# Editing a minibinder against a RiboL-PSP-HEPN protein

The target is a RiboL-PSP-HEPN domain-containing protein from Bacilli, possibly just one domain of it. Its binding site is mostly helical, mixing aromatic and aliphatic side chains with charged ones and adjoining loops.

Target sequence: MNKIDVMSQIEEELTWRIDEFYFFKNQLSKIEKESDRDRYRKSLVVMLYSYYEGFCKSGFKVYVNAINSEKLPRSEVNIFIRTVSLNDIFLEYGNESQKDIRFKKQLPEDKKLHKYSRQITFLEQFSIFLNEIVNIPDEVVDTESNLNPIVLKKILYRLGFPFENIELLENTINKLLNYRNGIAHGSHKIGINEQAYKELEEDVINLMQSVRKIIIDAIQYDLFLKEKE

Starting binder, 78 residues: MRLPRPFDTEEGRRAMREAYIAFLHGGDLRRFSFPALRAAMLLIVYMIEKGYPLDPEEYTPEELEAIAREAVEEQRRR

Computed backbone of the complex, before any changes:
Amino acid sequence: MNKIDVMSQIEEELTWRIDEFYFFKNQLSKIEKESDRDRYRKSLVVMLYSYYEGFCKSGFKVYVNAINSEKLPRSEVNIFIRTVSLNDIFLEYGNESQKDIRFKKQLPEDKKLHKYSRQITFLEQFSIFLNEIVNIPDEVVDTESNLNPIVLKKILYRLGFPFENIELLENTINKLLNYRNGIAHGSHKIGINEQAYKELEEDVINLMQSVRKIIIDAIQYDLFLKEKE
Amino acid sequence: MRLPRPFDTEEGRRAMREAYIAFLHGGDLRRFSFPALRAAMLLIVYMIEKGYPLDPEEYTPEELEAIAREAVEEQRRR
């Protein structure tokens, strides 16, 4: 892949979101009535979450698209990328409605036996599958409309990123979600004072930069390729 | 910044108004798409520029629709 172009795409996806967020943030100085300032800060928290989720979705999709554009055989990518590219094949060979026609003459109709037959056929075809071109489906990047720490770890795991040492990111994500969810329910009189808002804003911007760095490092060091021997 | 085309239709303006109310009164914002949330923020910016109060209780639904139409039309003139 052209690493500079792909990294630039990741940077552009983050930069326009941060720039747009600060455009909205900077309107706060134009609001005189404190109750309206409080309302607007709550709106900014919701937008912080939306830019965080949107960047994670777009950043990981840029990464997936860059891998797909390499037109690599499955044998040349790591086990995680290989696995996600096999998803449709796994679904096909797990389909219990497919039956092996060889059995209706010599063996009974048996769900377990048909399953074993599908597994045998998969193994017979495996070298062919390894030589096919990687095509990672878009559905692998799924924020589930609630990008909490577990959902982020699922995305990282499925794409072969390190996922176990993101504790600082988890703290910020949970903090952001606590505010956003409290605001969204409307039944809570959860305020966010100016200092708490400034700390949240800084933390979320740093969170997005950390996700950017995770993706950029994976590109720079060819994380998606099979391990060298 | 400009409102995207879906929000210059009646359906789009309704989504924008509903998101605005949910932002400023509280409500389940997870049901809104990002374009709808962004459009609501742009409506709020327009209202700030015009000196309109941001409290949704200051407006009937008809008044808020009129402001949303005004914002779309001013964007077209720019």

Every structure here, like every gain, loss or tie, is estimated by computation, not measured. Each mutant is built on and compared with the template, the best design so far.

## I44L + D55L

Binder I44, in helix 2, rests against target Y40, while the binder's loop residue D55 forms a salt bridge with target R39. Can leucine serve at both positions?

The modelled interface deteriorates sharply, and the mutant has no reliable placement. Leucine cannot pair with arginine's charge, a plausible cause, though the altered branching at 44 may also matter.

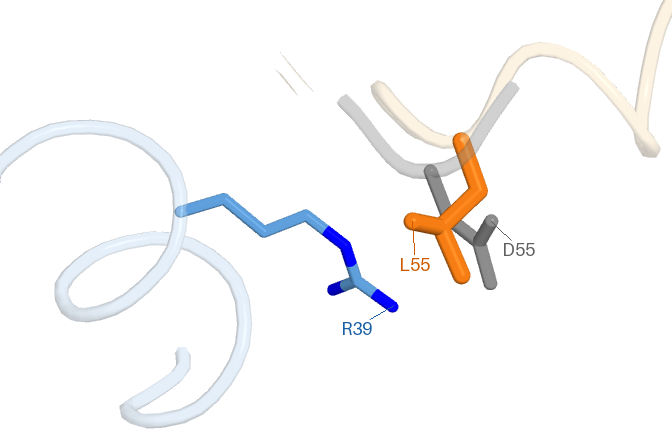
D55L laid onto the template's pose near target R39, with the old side chain gray, the new orange and the target blue. Dashes in these pictures mark polar contacts in a single prediction; the discussion ignores those that don't recur across predictions.

## G27L + D28Q

In the binder loop after helix 1, G27 grazes target I183 and A184, and D28 shares a backbone hydrogen bond with A184. What happens with more bulk and less charge?

The pair is predicted to be tolerated, without a gain, and the template stays. Both new residues only skim the target. The hydrogen bond disappears, suggesting that it contributes little.

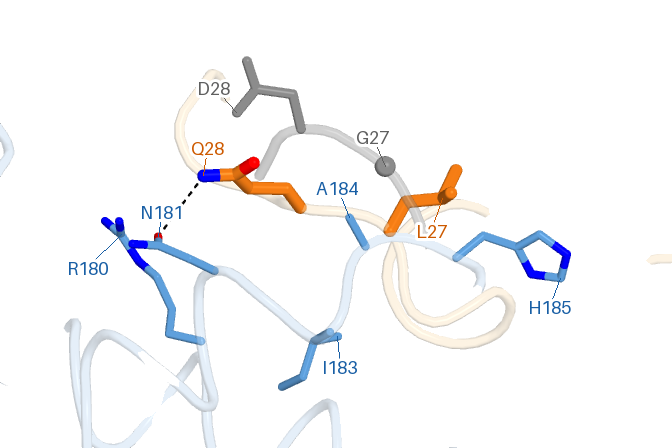
G27L + D28Q beside target I183 and A184.

## F23W + G27S

Binder F23, in helix 1, lies against target S43, V46 and M47, whereas binder G27 hardly reaches the target. How do a larger ring and a serine fare?

They are predicted to diminish binding. Binder S27 makes no lasting contact, and W23 moves to target R39 and Y40, hydrogen-bonding to the R39 backbone. Tryptophan may be too large for the original spot.

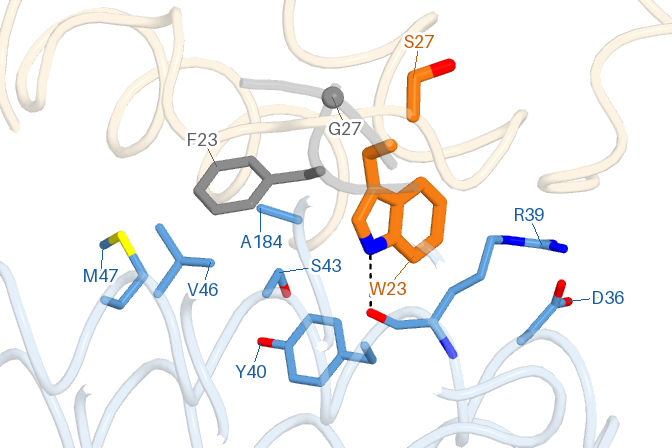
F23W + G27S with target R39, Y40, V46 and A184.

## I44T + I48W

Binder I44 and I48 both meet target Y40 from helix 2, and I48 also touches target K30 and I31. Suppose one turns polar and the other grows: what follows?

The edits are predicted to be severely damaging, leaving no dependable bound arrangement. Threonine offers less nonpolar surface and tryptophan needs more room, so either could disturb the fit around Y40.

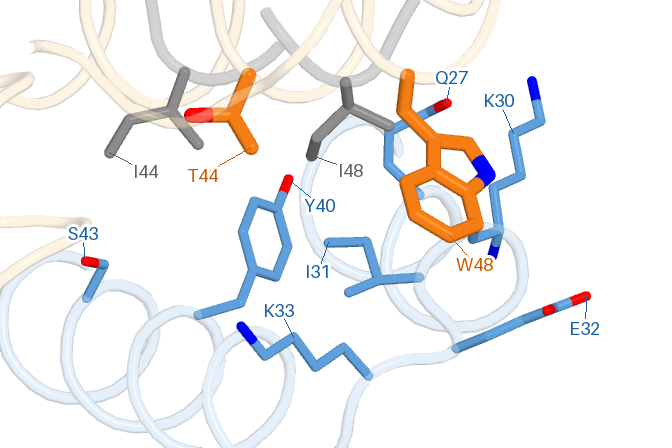
I44T + I48W near target K30, I31 and Y40.

## I44L + I48E

Can those same binder isoleucines, seated against target Y40, give way to leucine and glutamate?

This mutant is predicted to diminish binding greatly, and its position on the target is uncertain. Glutamate might pair with target K30, but placing a charge beside target I31 and Y40 is probably costly. The leucine's share cannot be separated.

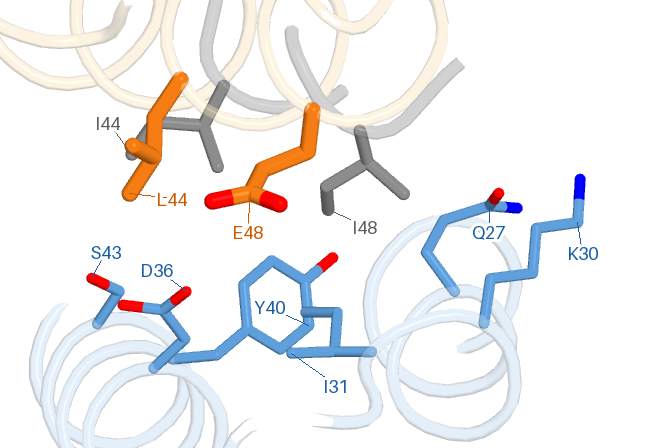
I44L + I48E near target K30, I31 and Y40.

## P4S + F34R

Binder P4, in a loop, has no regular partner, while F34 in helix 2 contacts target S50 and Y51. What do serine and arginine bring?

A large deterioration of the modelled interface follows. The binder shifts, with R34 now against target W16 and E20 and S4 still unengaged. The phenyl ring may help set the binder's orientation, although losing proline's rigidity could contribute.

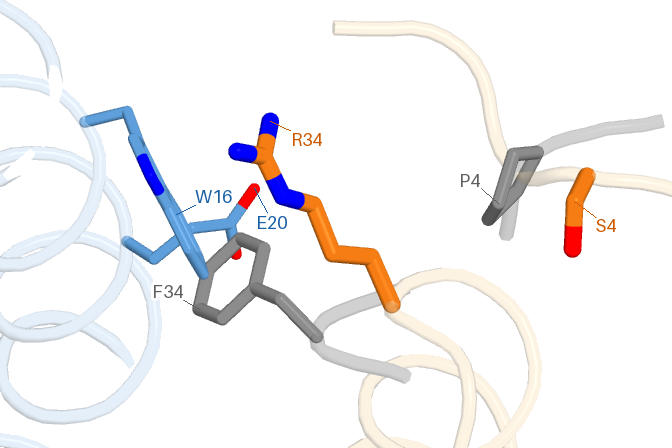
P4S + F34R with target W16 and E20, the old binder laid onto the new pose.

## L24A + M41G

Binder L24, in helix 1, leans on target R39, and binder M41, in helix 2, nestles among target F24, Y40, S43 and M47. What does trimming both do?

It is predicted to be highly damaging, and no trustworthy complex emerges. Glycine probably leaves a hydrophobic gap and loosens the helix, while alanine has less reach toward R39.

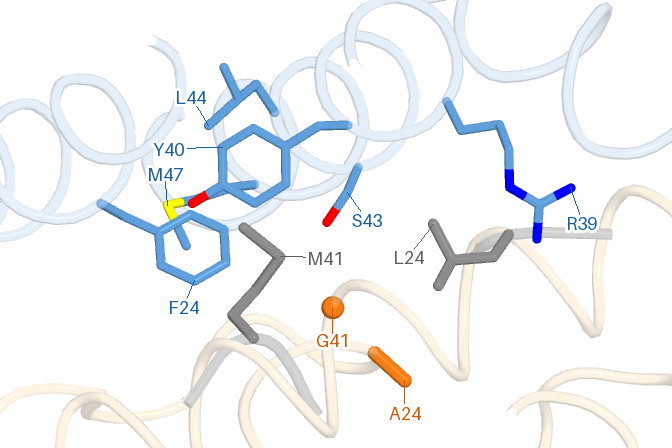
L24A + M41G with target F24, R39, Y40 and M47.

## R31D + M41L

The binder's loop residue R31 has no persistent contact, unlike M41 amid target F24, Y40, S43 and M47. How does a charge reversal combine with a hydrophobic swap?

The modelled interface deteriorates. Binder L41 keeps the other partners but loses S43, and D31 stays unengaged. Flexible methionine may fit better than branched leucine, though the charge could act indirectly.

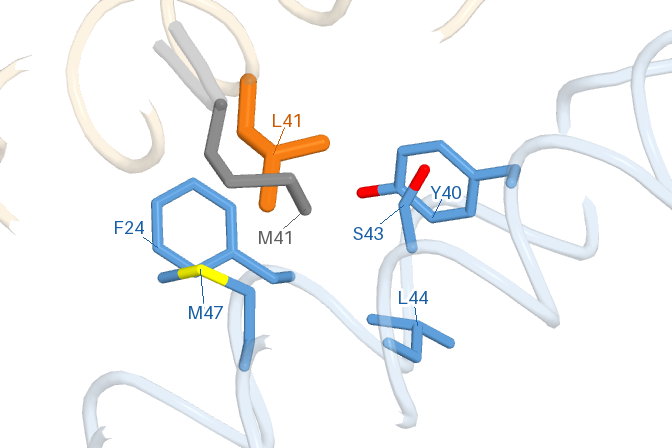
M41L among target F24, Y40, S43 and M47.

## F23L + G26W

Binder F23 covers target S43, V46 and M47, and the binder's loop residue G26 brushes target I183, A184 and G186. What if the first shrinks and the second grows?

The pair is predicted to boost binding, and this mutant becomes the template. Binder L23 retains S43 and V46, while W26 settles against G186. A glycine leaves its backbone accessible to a flat ring, which may explain the gain, but neither edit is tested alone.

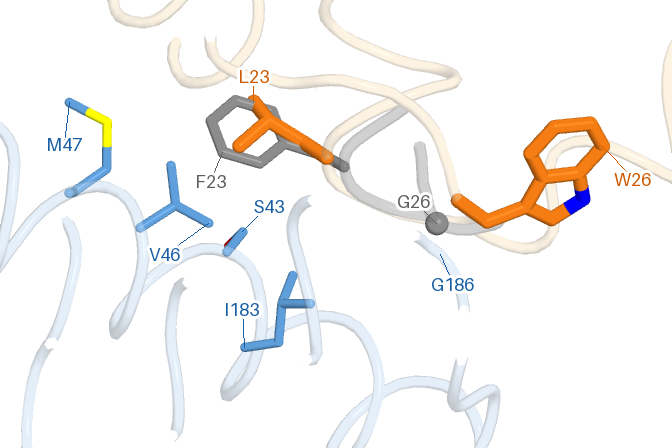
F23L + G26W with target S43, V46, M47 and G186.

## G27F + R30L

In the template's loop, G27 lightly touches target I183 and A184, as R30 does target R180 and H185. Does this stretch suit hydrophobic side chains?

These two are predicted to be damaging. Binder L30 lies against target R180 and A184, while F27 merely grazes A184. Binder W26 gains contacts, but binder L23, I48 and L54 lose some, so the local packing may come at a wider cost.

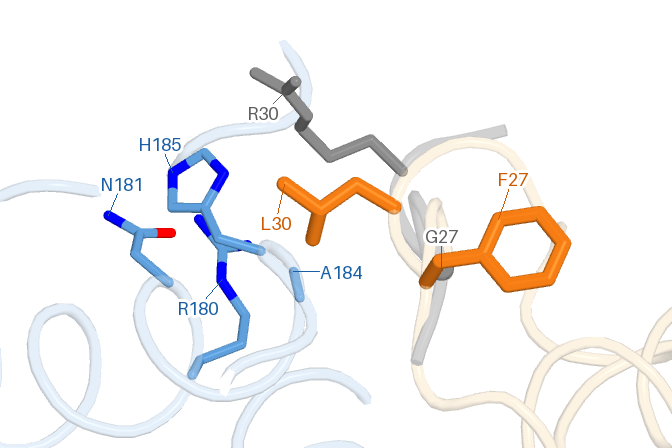
G27F + R30L beside target R180, A184 and H185.

## L24H + R30S

Binder L24 rests on target R39, and binder R30 just reaches target R180 and H185. Do histidine and serine change the picture?

Predicted binding is about the same, and the template is kept. Binder H24 stays against R39 and adds a hydrogen bond to it, while S30 has no stable partner. Position 24 apparently accepts a polar residue that preserves the packing.

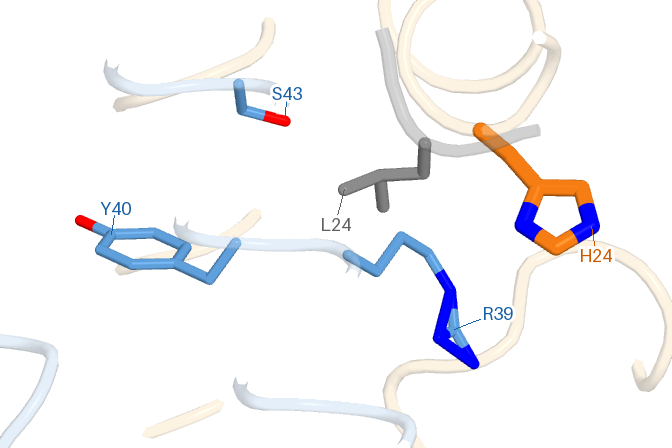
L24H near target R39, Y40 and S43.

## L54H + D55E

Binder L54, in a loop, touches target D36 and hydrogen-bonds to it through the backbone, while neighbouring D55 pairs with target R39. What comes of a histidine and a longer acid?

The modelled interface deteriorates greatly. Binder H54 scarcely meets D36, and E55 pairs with target K33 while approaching the like charge of D36. Binder E57 takes over R39, seemingly without making up for the disruption.

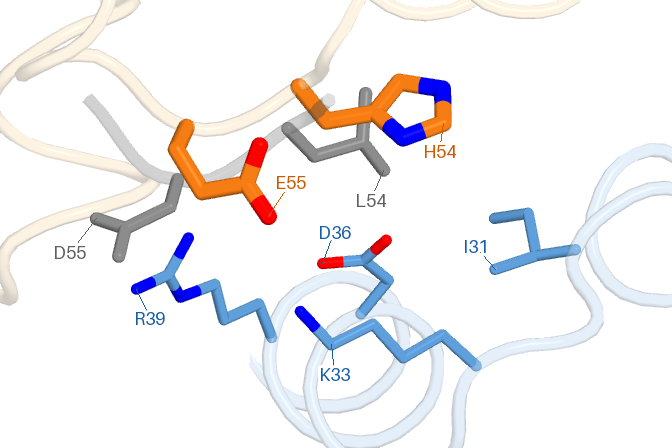
L54H + D55E with target K33, D36 and R39.

## L23F + H25A

Binder L23 contacts target S43 and V46, and the binder's loop residue H25 makes a backbone hydrogen bond to target K42. How does restoring phenylalanine work alongside an alanine?

The combination is predicted to diminish binding. Binder F23 regains target M47, but A25 loses the K42 bond. Histidine may hold the loop in shape, or phenylalanine may simply suit this template less well.

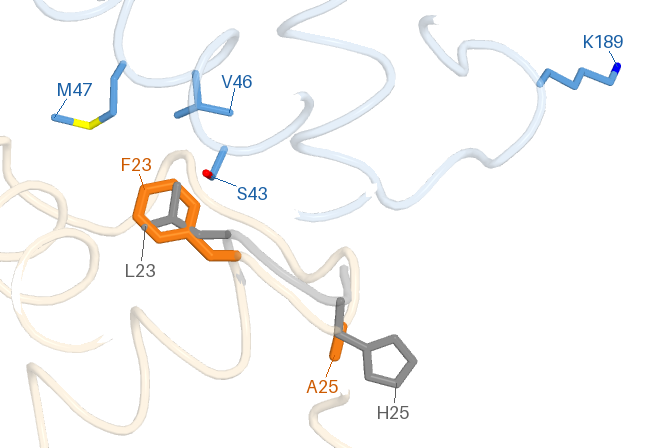
L23F + H25A with target S43, V46, M47 and K189.

## L24M + F34D

Binder L24 meets target R39, and binder F34 now sits against target W16, S50 and Y51. Can methionine and aspartate stand in?

Together they are predicted to be damaging. Binder M24 keeps R39 and adds a backbone hydrogen bond, while D34 hydrogen-bonds to S50 but gives up the packing. The new bonds probably cannot repay the loss of a ring among aromatic neighbours.

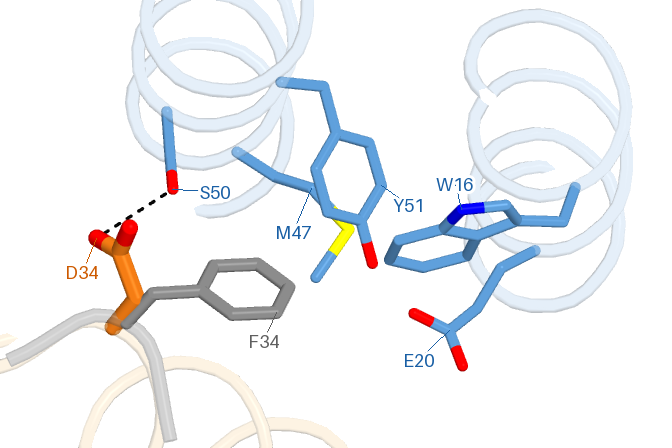
F34D near target W16, S50 and Y51.

## V45L + D55Q

Binder V45, in helix 2, fits against target F23, F24 and Q27, and binder D55 holds the salt bridge to target R39. What about a bigger hydrophobe and a neutral amide?

This mutant is predicted to diminish binding steeply. Binder L45 keeps its neighbours and adds target Y40, while Q55 leaves R39 to hydrogen-bond with target D36. The missing salt bridge is a likely cause, though crowding at 45 remains possible.

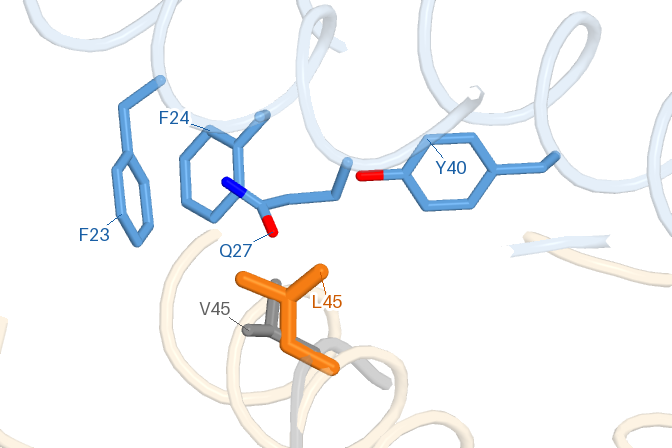
V45L among target F23, F24, Q27 and Y40.

## A15E + L29V

Binder A15, in helix 1, has no consistent target contact, and the binder's loop residue L29 touches target V46 and A184. Where do an added charge and a shorter side chain lead?

The modelled interface improves, and both edits are carried forward. Binder V29 retains only V46, and E15 stays clear of the target. The contacts do not explain the gain.

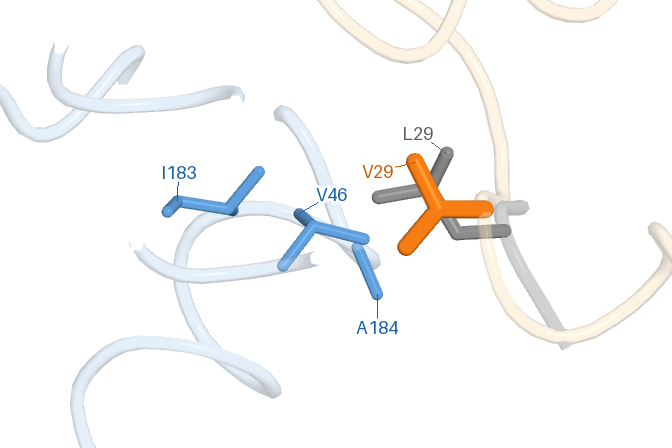
L29V near target V46, I183 and A184.

## A15E + F23L + G26W + L29V

The best design carries these four edits. Its interface is confidently modelled and improves greatly on the starting one.

Final sequence: MRLPRPFDTEEGRREMREAYIALLHWGDVRRFSFPALRAAMLLIVYMIEKGYPLDPEEYTPEELEAIAREAVEEQRRR

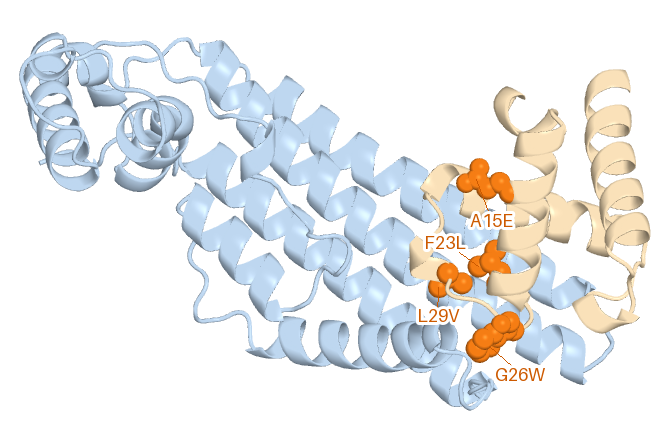
The final complex, with the target pale blue, the binder pale orange and side chains that differ from the start as orange spheres.

What, then, does this target want? The predictions favor a hydrophobic face on binder helix 2: aromatic F34 against target W16 and Y51, flexible M41 among target F24, Y40 and M47, and aliphatic L42, I44, V45 and I48 along the patch spanning target F23, F24, I31 and Y40. Salt bridges flank it, from binder R38 to target E20 and from binder D55 to target R39. Around the end of binder helix 1, they favor L23 together with W26, with H25 retained, and V29 together with the more distant E15.

Because every mutant pairs two edits, individual preferences remain inferences. Still, the predictions argue against charge at binder 34 or 48, tryptophan at 23 or 48, and replacing M41 or I44. They consistently favor keeping the short acid at 55, since every mutant that replaces it, even with glutamate, fares far worse.